# Reshaping a nanobody against ribosomal protein bS20

The target is bS20, a protein of the small subunit of the bacterial ribosome. The site lies in the C-terminal half of the chain shown, along two helical stretches and their adjoining loop residues, where alanine and leucine sit among several lysines.

Target sequence: MANIKSQLKRIKTNRKATERNKAVKSEVKTAVRRFREAAAEGNGEKVTEALKVASKKLDKAVSKGVIHQNQAANKKSAMAKKAASL

Starting nanobody (VHH): EVQLQASGGGLVQPGGSLRLSCAASGISNGMNLMSWYRQAPGKQREVVATIFLDIFFAYQDSVEGRFTISRDMAKNTVYLQMNSLKPEDTAVYFCNAQELRPKIRRYWGQGTQVTVSS

Backbone model:
Amino acid sequence: MANIKSQLKRIKTNRKATERNKAVKSEVKTAVRRFREAAAEGNGEKVTEALKVASKKLDKAVSKGVIHQNQAANKKSAMAKKAASL
Amino acid sequence: EVQLQASGGGLVQPGGSLRLSCAASGISNGMNLMSWYRQAPGKQREVVATIFLDIFFAYQDSVEGRFTISRDMAKNTVYLQMNSLKPEDTAVYFCNAQELRPKIRRYWGQGTQVTVSS
């Protein structure tokens, strides 16, 4: 018969991982938004800093398996294109 | 004074490869944002690839998977590796440097001709 205590432990561990993943995704979303705000201001120094922060958050998210490598690459590509247009 | 020197163009068969180089001078640590553009006869200049701090890369859809932008920080040189070349890639290729700090400024190099013809 199934080990119910072991199954309950797995359910708790899975829920905690899901909440951690949400937090990491939220950090990425915030960093990308701050980049867009800096770009809209036309402030090159803020754009540079926002790009560095967003890269760090995207790489962390990929490293933790929260987002796919392709998703991170697509977001980086979009930000690079926007920065080039300023 | 910023100067950009693009080189490496030439005549190549379809499916061939070329590597373009863009040497920059006068930019202190200064290739934060570098792009390759191209312009075919009678057409507007268009961005092909962009690199920022070796951490952000962007490509035009028609070249993604075939072209790779990279740079050598020690040489202040940006490269465009062009593989699987097609006749529609025929153009004059230009490099562009963009300073974001303290103000946004753009610098252009001379172009290098790439011709893809059977």

Nothing here is measured: the structures are computed, and each effect on binding reflects how a predictive model rates the interface. Numbering runs sequentially along each chain rather than by an antibody scheme. Each step makes substitutions in the binder's recognition loops, the CDRs, and is compared with the parent, the best design so far.

## Step 1: Ile104Thr

Q: In CDR3, Ile104 rests against target Gly42 and Leu86. What does a polar threonine do here?

A: Predicted binding is about the same, so the parent stays. Thr104 still touches target Leu86 and hydrogen-bonds to its backbone, but leaves Gly42, while binder Arg101 loses target Glu45. The gain and losses may cancel.

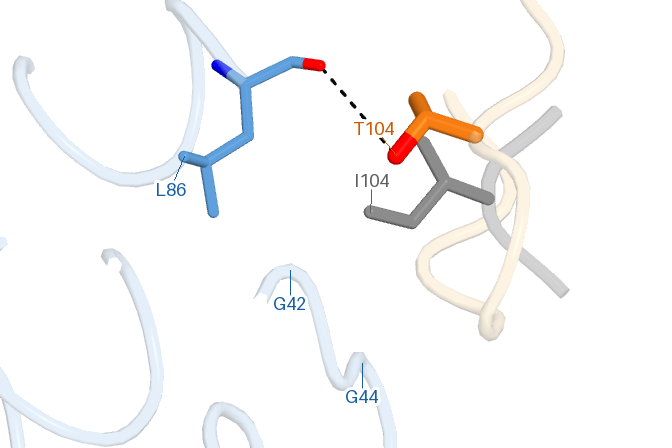
Ile104Thr, with the old side chain gray, the new one orange, and target Gly42, Gly44 and Leu86 blue. Only one of the repeated predictions is pictured each time, with dashes for its possible hydrogen bonds; the discussion ignores those that don't recur across predictions.

## Step 2: Leu33Phe/Ile104His

Q: Leu33 in CDR1 touches target Ala83, and binder Ile104 meets target Gly42 and Leu86. How do rings fare at both positions?

A: The predicted effect is negative, and the pair is dropped. The model cannot place this variant reliably, so crowding by either ring is only a guess.

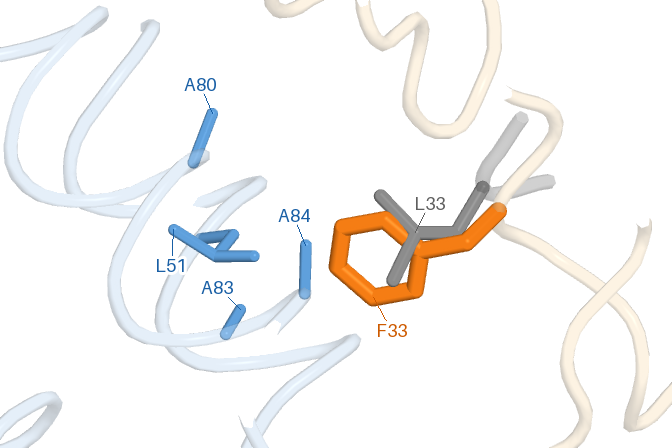
Leu33Phe beside target Leu51, Ala80, Ala83 and Ala84.

## Step 3: Phe57Asn/Arg106Leu

Q: Phe57 in CDR2 grazes target Ser77, while Arg106 in CDR3 hydrogen-bonds to the backbone of target Ala84. What follows when both change?

A: This variant is predicted to bind more weakly and is set aside. Its placement is uncertain. Leucine's side chain cannot donate arginine's hydrogen bond, which may matter, though either substitution could be responsible.

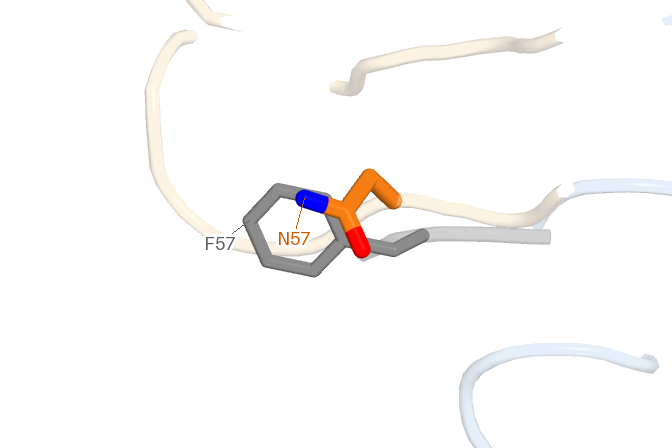
Phe57Asn, with no target residue near enough to draw.

## Step 4: Leu53Val

Q: Leu53 in CDR2 leans on target Lys52. Does shortening it to valine matter?

A: The predicted effect is neutral, and leucine stays. Val53 has no consistent contact, but binder Met31 now reaches target Thr48 and Lys52, and binder Leu100 also reaches Thr48, perhaps making up the difference.

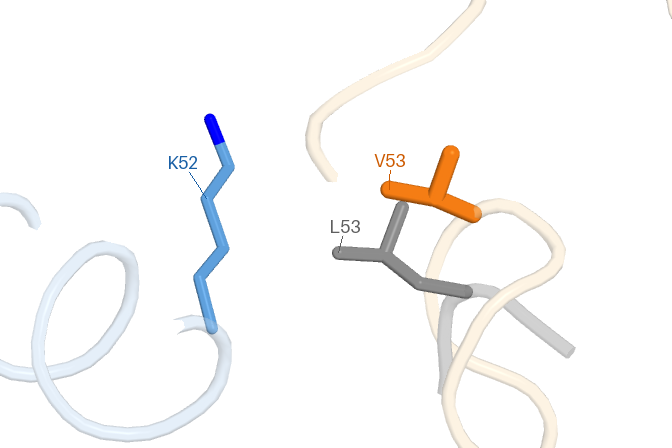
Leu53Val next to target Lys52.

## Step 5: Phe56Trp/Ala58Ser

Q: In CDR2, Phe56 lies against target Leu51, Ser55, Lys76 and Met79, and binder Ala58 against target Ser77 and Lys81. What if both grow?

A: By the model, binding becomes less likely, so neither is kept. No dependable arrangement emerges. Tryptophan may be too bulky for this patch, but its effect cannot be separated from serine's.

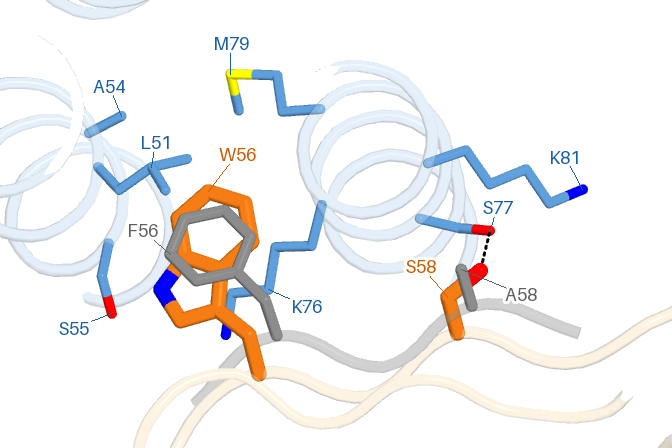
Phe56Trp/Ala58Ser among target residues including Leu51, Lys76, Ser77 and Lys81.

## Step 6: Leu33Ile/Phe56Pro

Q: Binder Leu33 touches target Ala83, and binder Phe56 spans the patch around target Leu51 and Met79. What do isoleucine and proline bring?

A: Weaker predicted binding leaves the parent in place. The new contacts are unclear. Isoleucine branches close to the backbone and proline restricts it, so either might distort its loop.

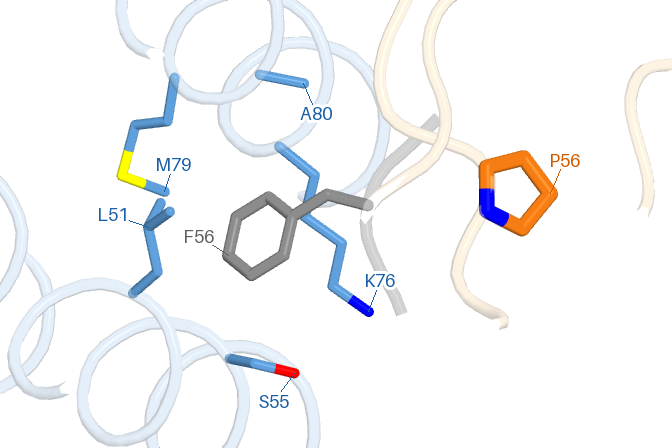
Phe56Pro laid onto the parent's pose, near target Leu51, Lys76 and Met79.

## Step 7: Leu33Gln

Q: Binder Leu33 makes a nonpolar contact with target Ala83. How does glutamine, similar in size but polar, compare?

A: It is predicted to bind more weakly and is discarded. The model settles on no clear complex. An alanine's methyl group offers an amide no hydrogen bond, so the added polarity probably costs more than it returns.

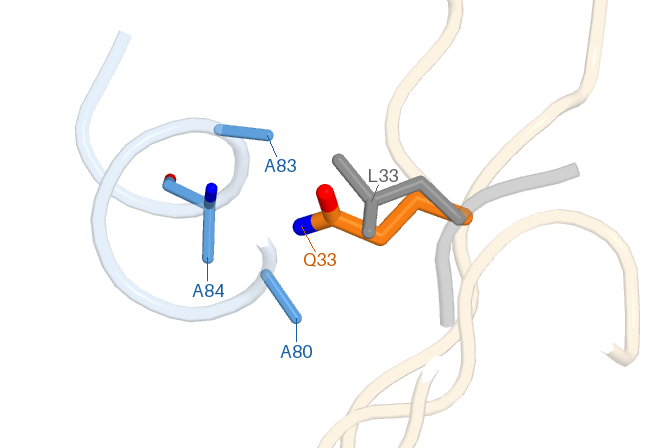
Leu33Gln facing target Ala80, Ala83 and Ala84.

## Step 8: Leu100Gly/Arg106Phe

Q: In CDR3, Leu100 touches target Gly44, and binder Arg106 bonds to the backbone of target Ala84. What happens with glycine and phenylalanine?

A: The pair has a negative predicted effect and is not kept. There is no trustworthy structure to inspect, but removing a nonpolar side chain and removing a hydrogen-bond donor could each contribute.

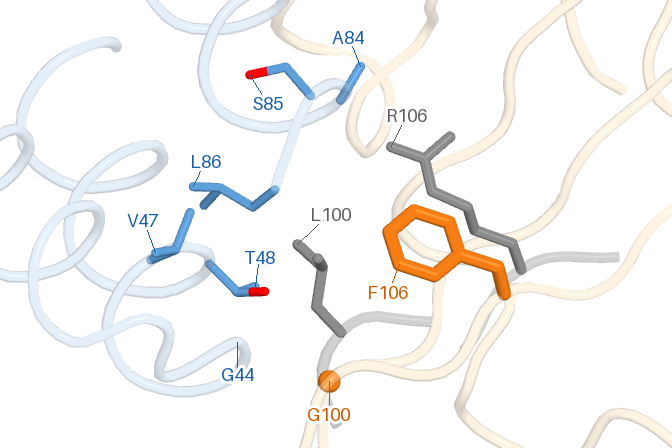
Leu100Gly/Arg106Phe with target residues including Gly44, Thr48, Ala84 and Leu86.

## Step 9: Gln98Asp/Arg106Val

Q: Gln98 in CDR3 hydrogen-bonds to the backbone of target Ala83 and touches Ala84, whose backbone accepts a bond from binder Arg106. How do aspartate and valine fare?

A: The model finds this variant less likely to bind, and the parent stands. Its position on the target is unresolved. Neither new side chain normally donates hydrogen bonds, which may leave the target's carbonyls without partners.

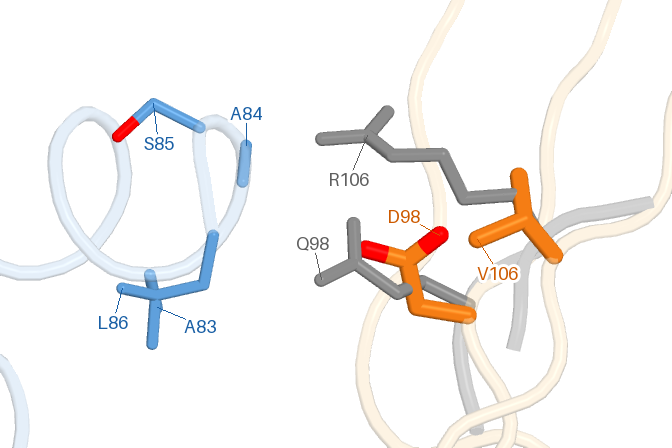
Gln98Asp/Arg106Val laid onto the parent's pose, by target Ala83 through Leu86.

## Step 10: Phe56Asp

Q: Binder Phe56 contacts target Leu51, Ser55, Lys76 and Met79. What does a negative charge do beside that lysine?

A: Predicted binding weakens, so aspartate is rejected. The model offers no firm placement. Burying a charge near leucine and methionine plausibly outweighs any attraction to the lysine.

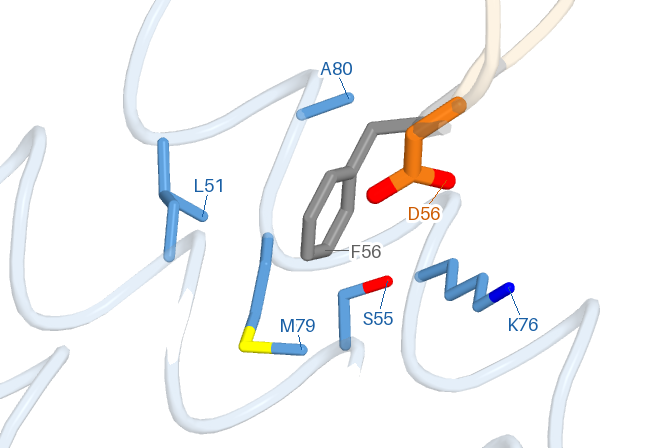
Phe56Asp laid onto the parent's pose, near target Leu51, Ser55, Lys76 and Met79.

## Step 11: Ile55Tyr/Arg106Trp

Q: Ile55 in CDR2 only brushes target Ser55 and Lys76, while binder Arg106 bonds to target Ala84. What comes of large aromatics at both?

A: The predicted effect is negative, and both are left behind. With the geometry in doubt, contacts cannot explain the result, although the arginine is again missing.

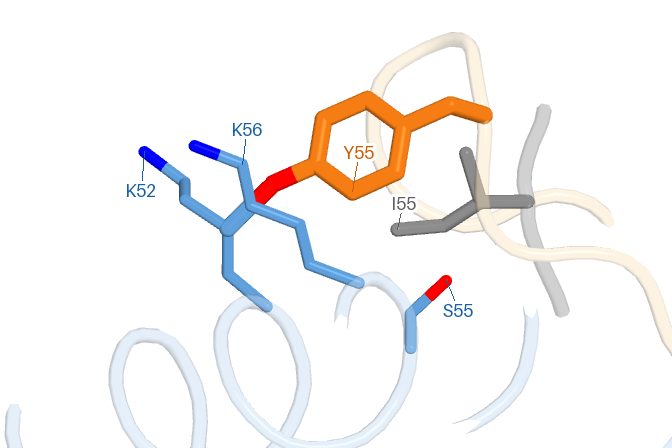
Ile55Tyr alongside target Lys52, Ser55 and Lys56.

## Step 12: Gln98Ala

Q: Binder Gln98 bonds to the backbone of target Ala83 and touches Ala84. What if it is trimmed to alanine?

A: Predicted binding hardly moves, and the parent keeps glutamine. Ala98 makes no lasting contact, but binder Arg106 picks up the bond to target Ala83, and both it and binder Thr50 settle against target Ala84. These neighbours seem to compensate.

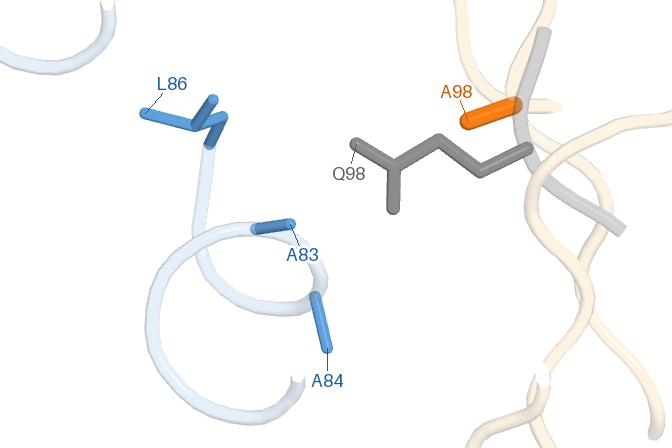
Gln98Ala near target Ala83, Ala84 and Leu86.

## Step 13: Arg106Tyr

Q: Binder Arg106 hydrogen-bonds to the backbone of target Ala84. What does tyrosine do as the only substitution?

A: The variant is predicted to bind more weakly, so arginine remains. No reliable complex results, but this time the position is isolated. Carbonyls exposed at a helix's C-terminal end suit a positively charged donor, which may explain the preference.

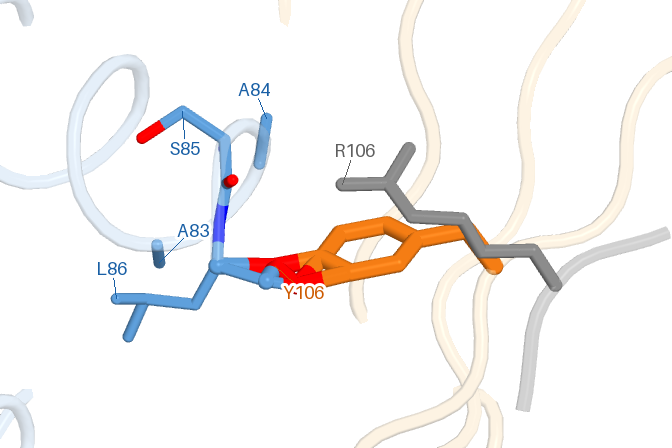
Arg106Tyr beside target Ala83, Ala84, Ser85 and Leu86.

## Step 14: Leu33Phe/Phe56Tyr

Q: Binder Leu33 meets target Ala83, and binder Phe56 sits by target Leu51 and Met79. How are a new ring and an added hydroxyl received?

A: Binding is less likely by the model, and the parent is unchanged. The fit is too uncertain to read. Extra bulk could interfere at either position, since neither substitution is tested alone.

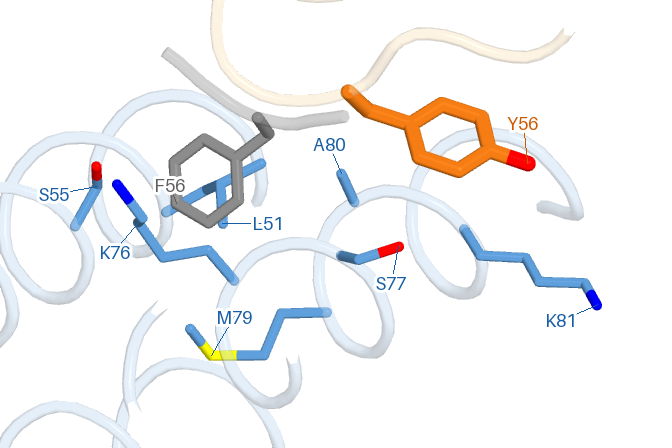
Phe56Tyr amid target residues including Leu51, Ser55, Lys76 and Met79.

## Step 15: Gln98Glu

Q: Binder Gln98 bonds to the backbone of target Ala83. What changes with glutamate, an acid of nearly the same shape?

A: The effect on predicted binding is negative, and glutamate is dropped. The new contacts cannot be assigned. Since alanine is tolerated in this parent, the likelier problem is a negative charge facing carbonyl oxygens, rather than the lost bond alone.

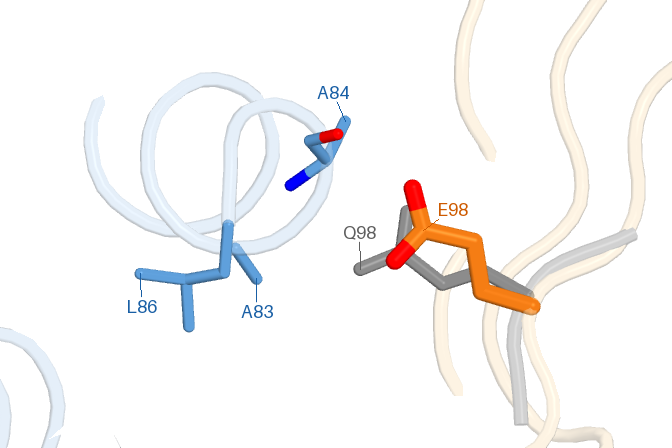
Gln98Glu laid onto the parent's pose, by target Ala83, Ala84 and Leu86.

## Step 16: Arg101Thr/Pro102Lys

Q: In CDR3, Arg101 lies against target Glu45, while binder Pro102 has no regular partner. What do threonine and lysine do?

A: This design is predicted to bind far more tightly and becomes the parent. Thr101 forms backbone-to-backbone hydrogen bonds with target Gly44 and Glu45, and Lys102 skims target Gly42 through Glu45. Binder Thr50 gains contact with target Ala84, and binder Phe52 with target Lys52.

Removing proline may free the loop to bring its backbone up to the target's, but the credit belongs to the pair.

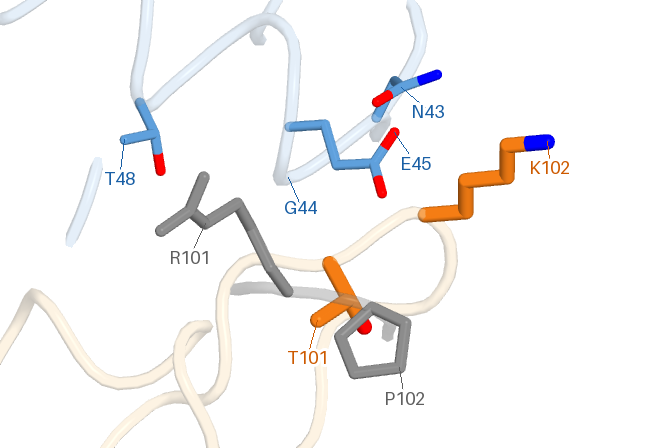
Arg101Thr/Pro102Lys with target Asn43, Gly44, Glu45 and Thr48.

## Step 17: Gln98Ala

Q: In the new parent, binder Gln98 still bonds to target Ala83 and touches Ala84. How does alanine fare in this setting?

A: Here it is predicted to bind more weakly, so glutamine stays. Ala98 loses contact, although binder Arg106 adds contacts with target Ala83 and Ala84, and binder Tyr37 bonds to the latter's backbone. Meanwhile binder Leu33 loses target Ala84, and binder Leu100 loses its backbone bond to target Glu45.

The reworked CDR3 may depend on glutamine for its position. A substitution that is neutral in one parent can be costly in another.

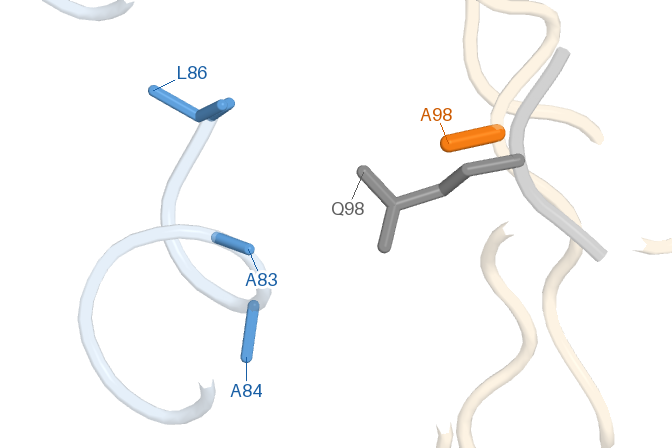
Gln98Ala with target Ala83, Ala84 and Leu86.

## Step 18: Ala58Pro

Q: Ala58 in CDR2 nestles against target Ser77 and Lys81. What does a rigid proline do there?

A: The predicted effect is negative, and alanine is retained. Pro58 has no stable contact. Binder Phe52 trades target Lys52 for Ala80 and Ala83, and binder Leu53 gains target Leu51, but binder Leu33 and Thr50 lose target Ala83 and Ala84, respectively. Proline appears to shift how the whole binding face sits.

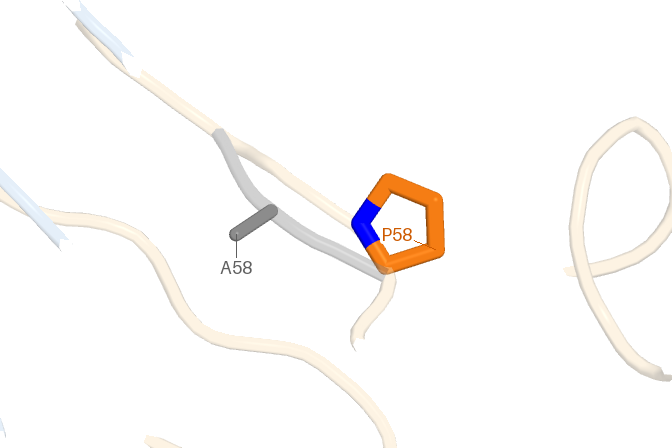
Ala58Pro, with the parent laid onto the new pose and no target residue close enough to draw.

## Step 19: Phe56Ile

Q: Binder Phe56 touches target Leu51, Ser55, Lys76 and Met79. How does a smaller, branched hydrocarbon compare?

A: The variant is predicted to bind more tightly and becomes the parent. Ile56 keeps only the contact with target Lys76, so contacts alone do not explain the gain. A compact nonpolar side chain may simply fit more easily along the lysine's hydrocarbon stem.

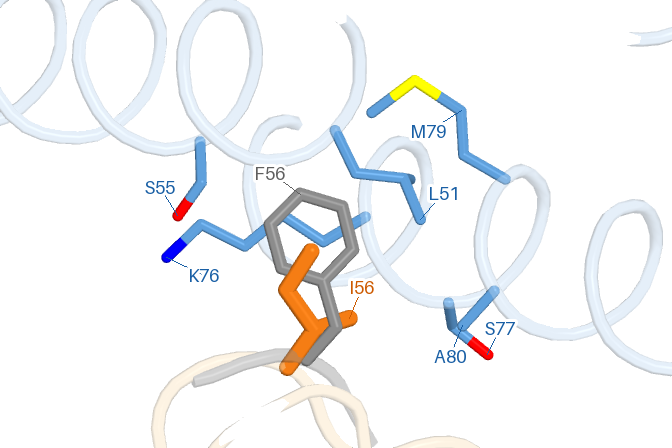
Phe56Ile among target residues including Leu51, Ser55, Lys76 and Met79.

## The resulting design: Phe56Ile/Arg101Thr/Pro102Lys

The best design overall carries these three substitutions. It is predicted to bind far more tightly than the starting nanobody, with moderate confidence in the modelled interface.

Final sequence: EVQLQASGGGLVQPGGSLRLSCAASGISNGMNLMSWYRQAPGKQREVVATIFLDIIFAYQDSVEGRFTISRDMAKNTVYLQMNSLKPEDTAVYFCNAQELTKKIRRYWGQGTQVTVSS

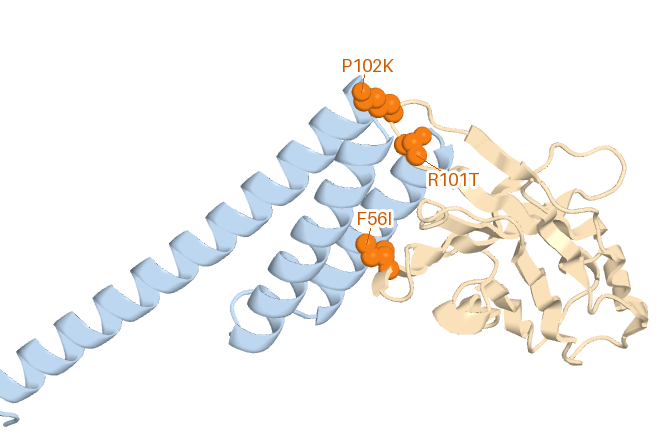
The final complex, with the target pale blue, the binder pale orange, and the Phe56Ile/Arg101Thr/Pro102Lys side chains as orange spheres.

## What bS20 wants from a binder

The predictions favor hydrogen bonds to the target's backbone. Binder Gln98 and Arg106 supply donors to the helix end around target Ala83, Ala84 and Leu86. Binder Leu100 and Thr101 pair backbone to backbone with target Glu45 and Gly44, in the loop where Thr101 and Lys102 together bring the largest predicted gain. Binder Tyr59 adds a backbone hydrogen bond to target Lys81.

They also favor modestly sized nonpolar side chains against the helices: binder Leu33 at target Ala83 and Ala84, binder Ile56 at target Lys76, and binder Ala58 at target Ser77 and Lys81. Binder Phe52 covers target Thr48, Leu51 and Lys52, though it is never varied. Binder positions 53 and 104 each tolerate a smaller residue in the starting design.

The predictions disfavor acids at binder positions 56 and 98, glutamine at 33, proline at 58, tyrosine in place of Arg106 and, once CDR3 is reworked, alanine at 98. Bulkier rings at 33 or 56 and hydrophobic replacements at 106 also look unpromising, though that evidence comes only from paired substitutions.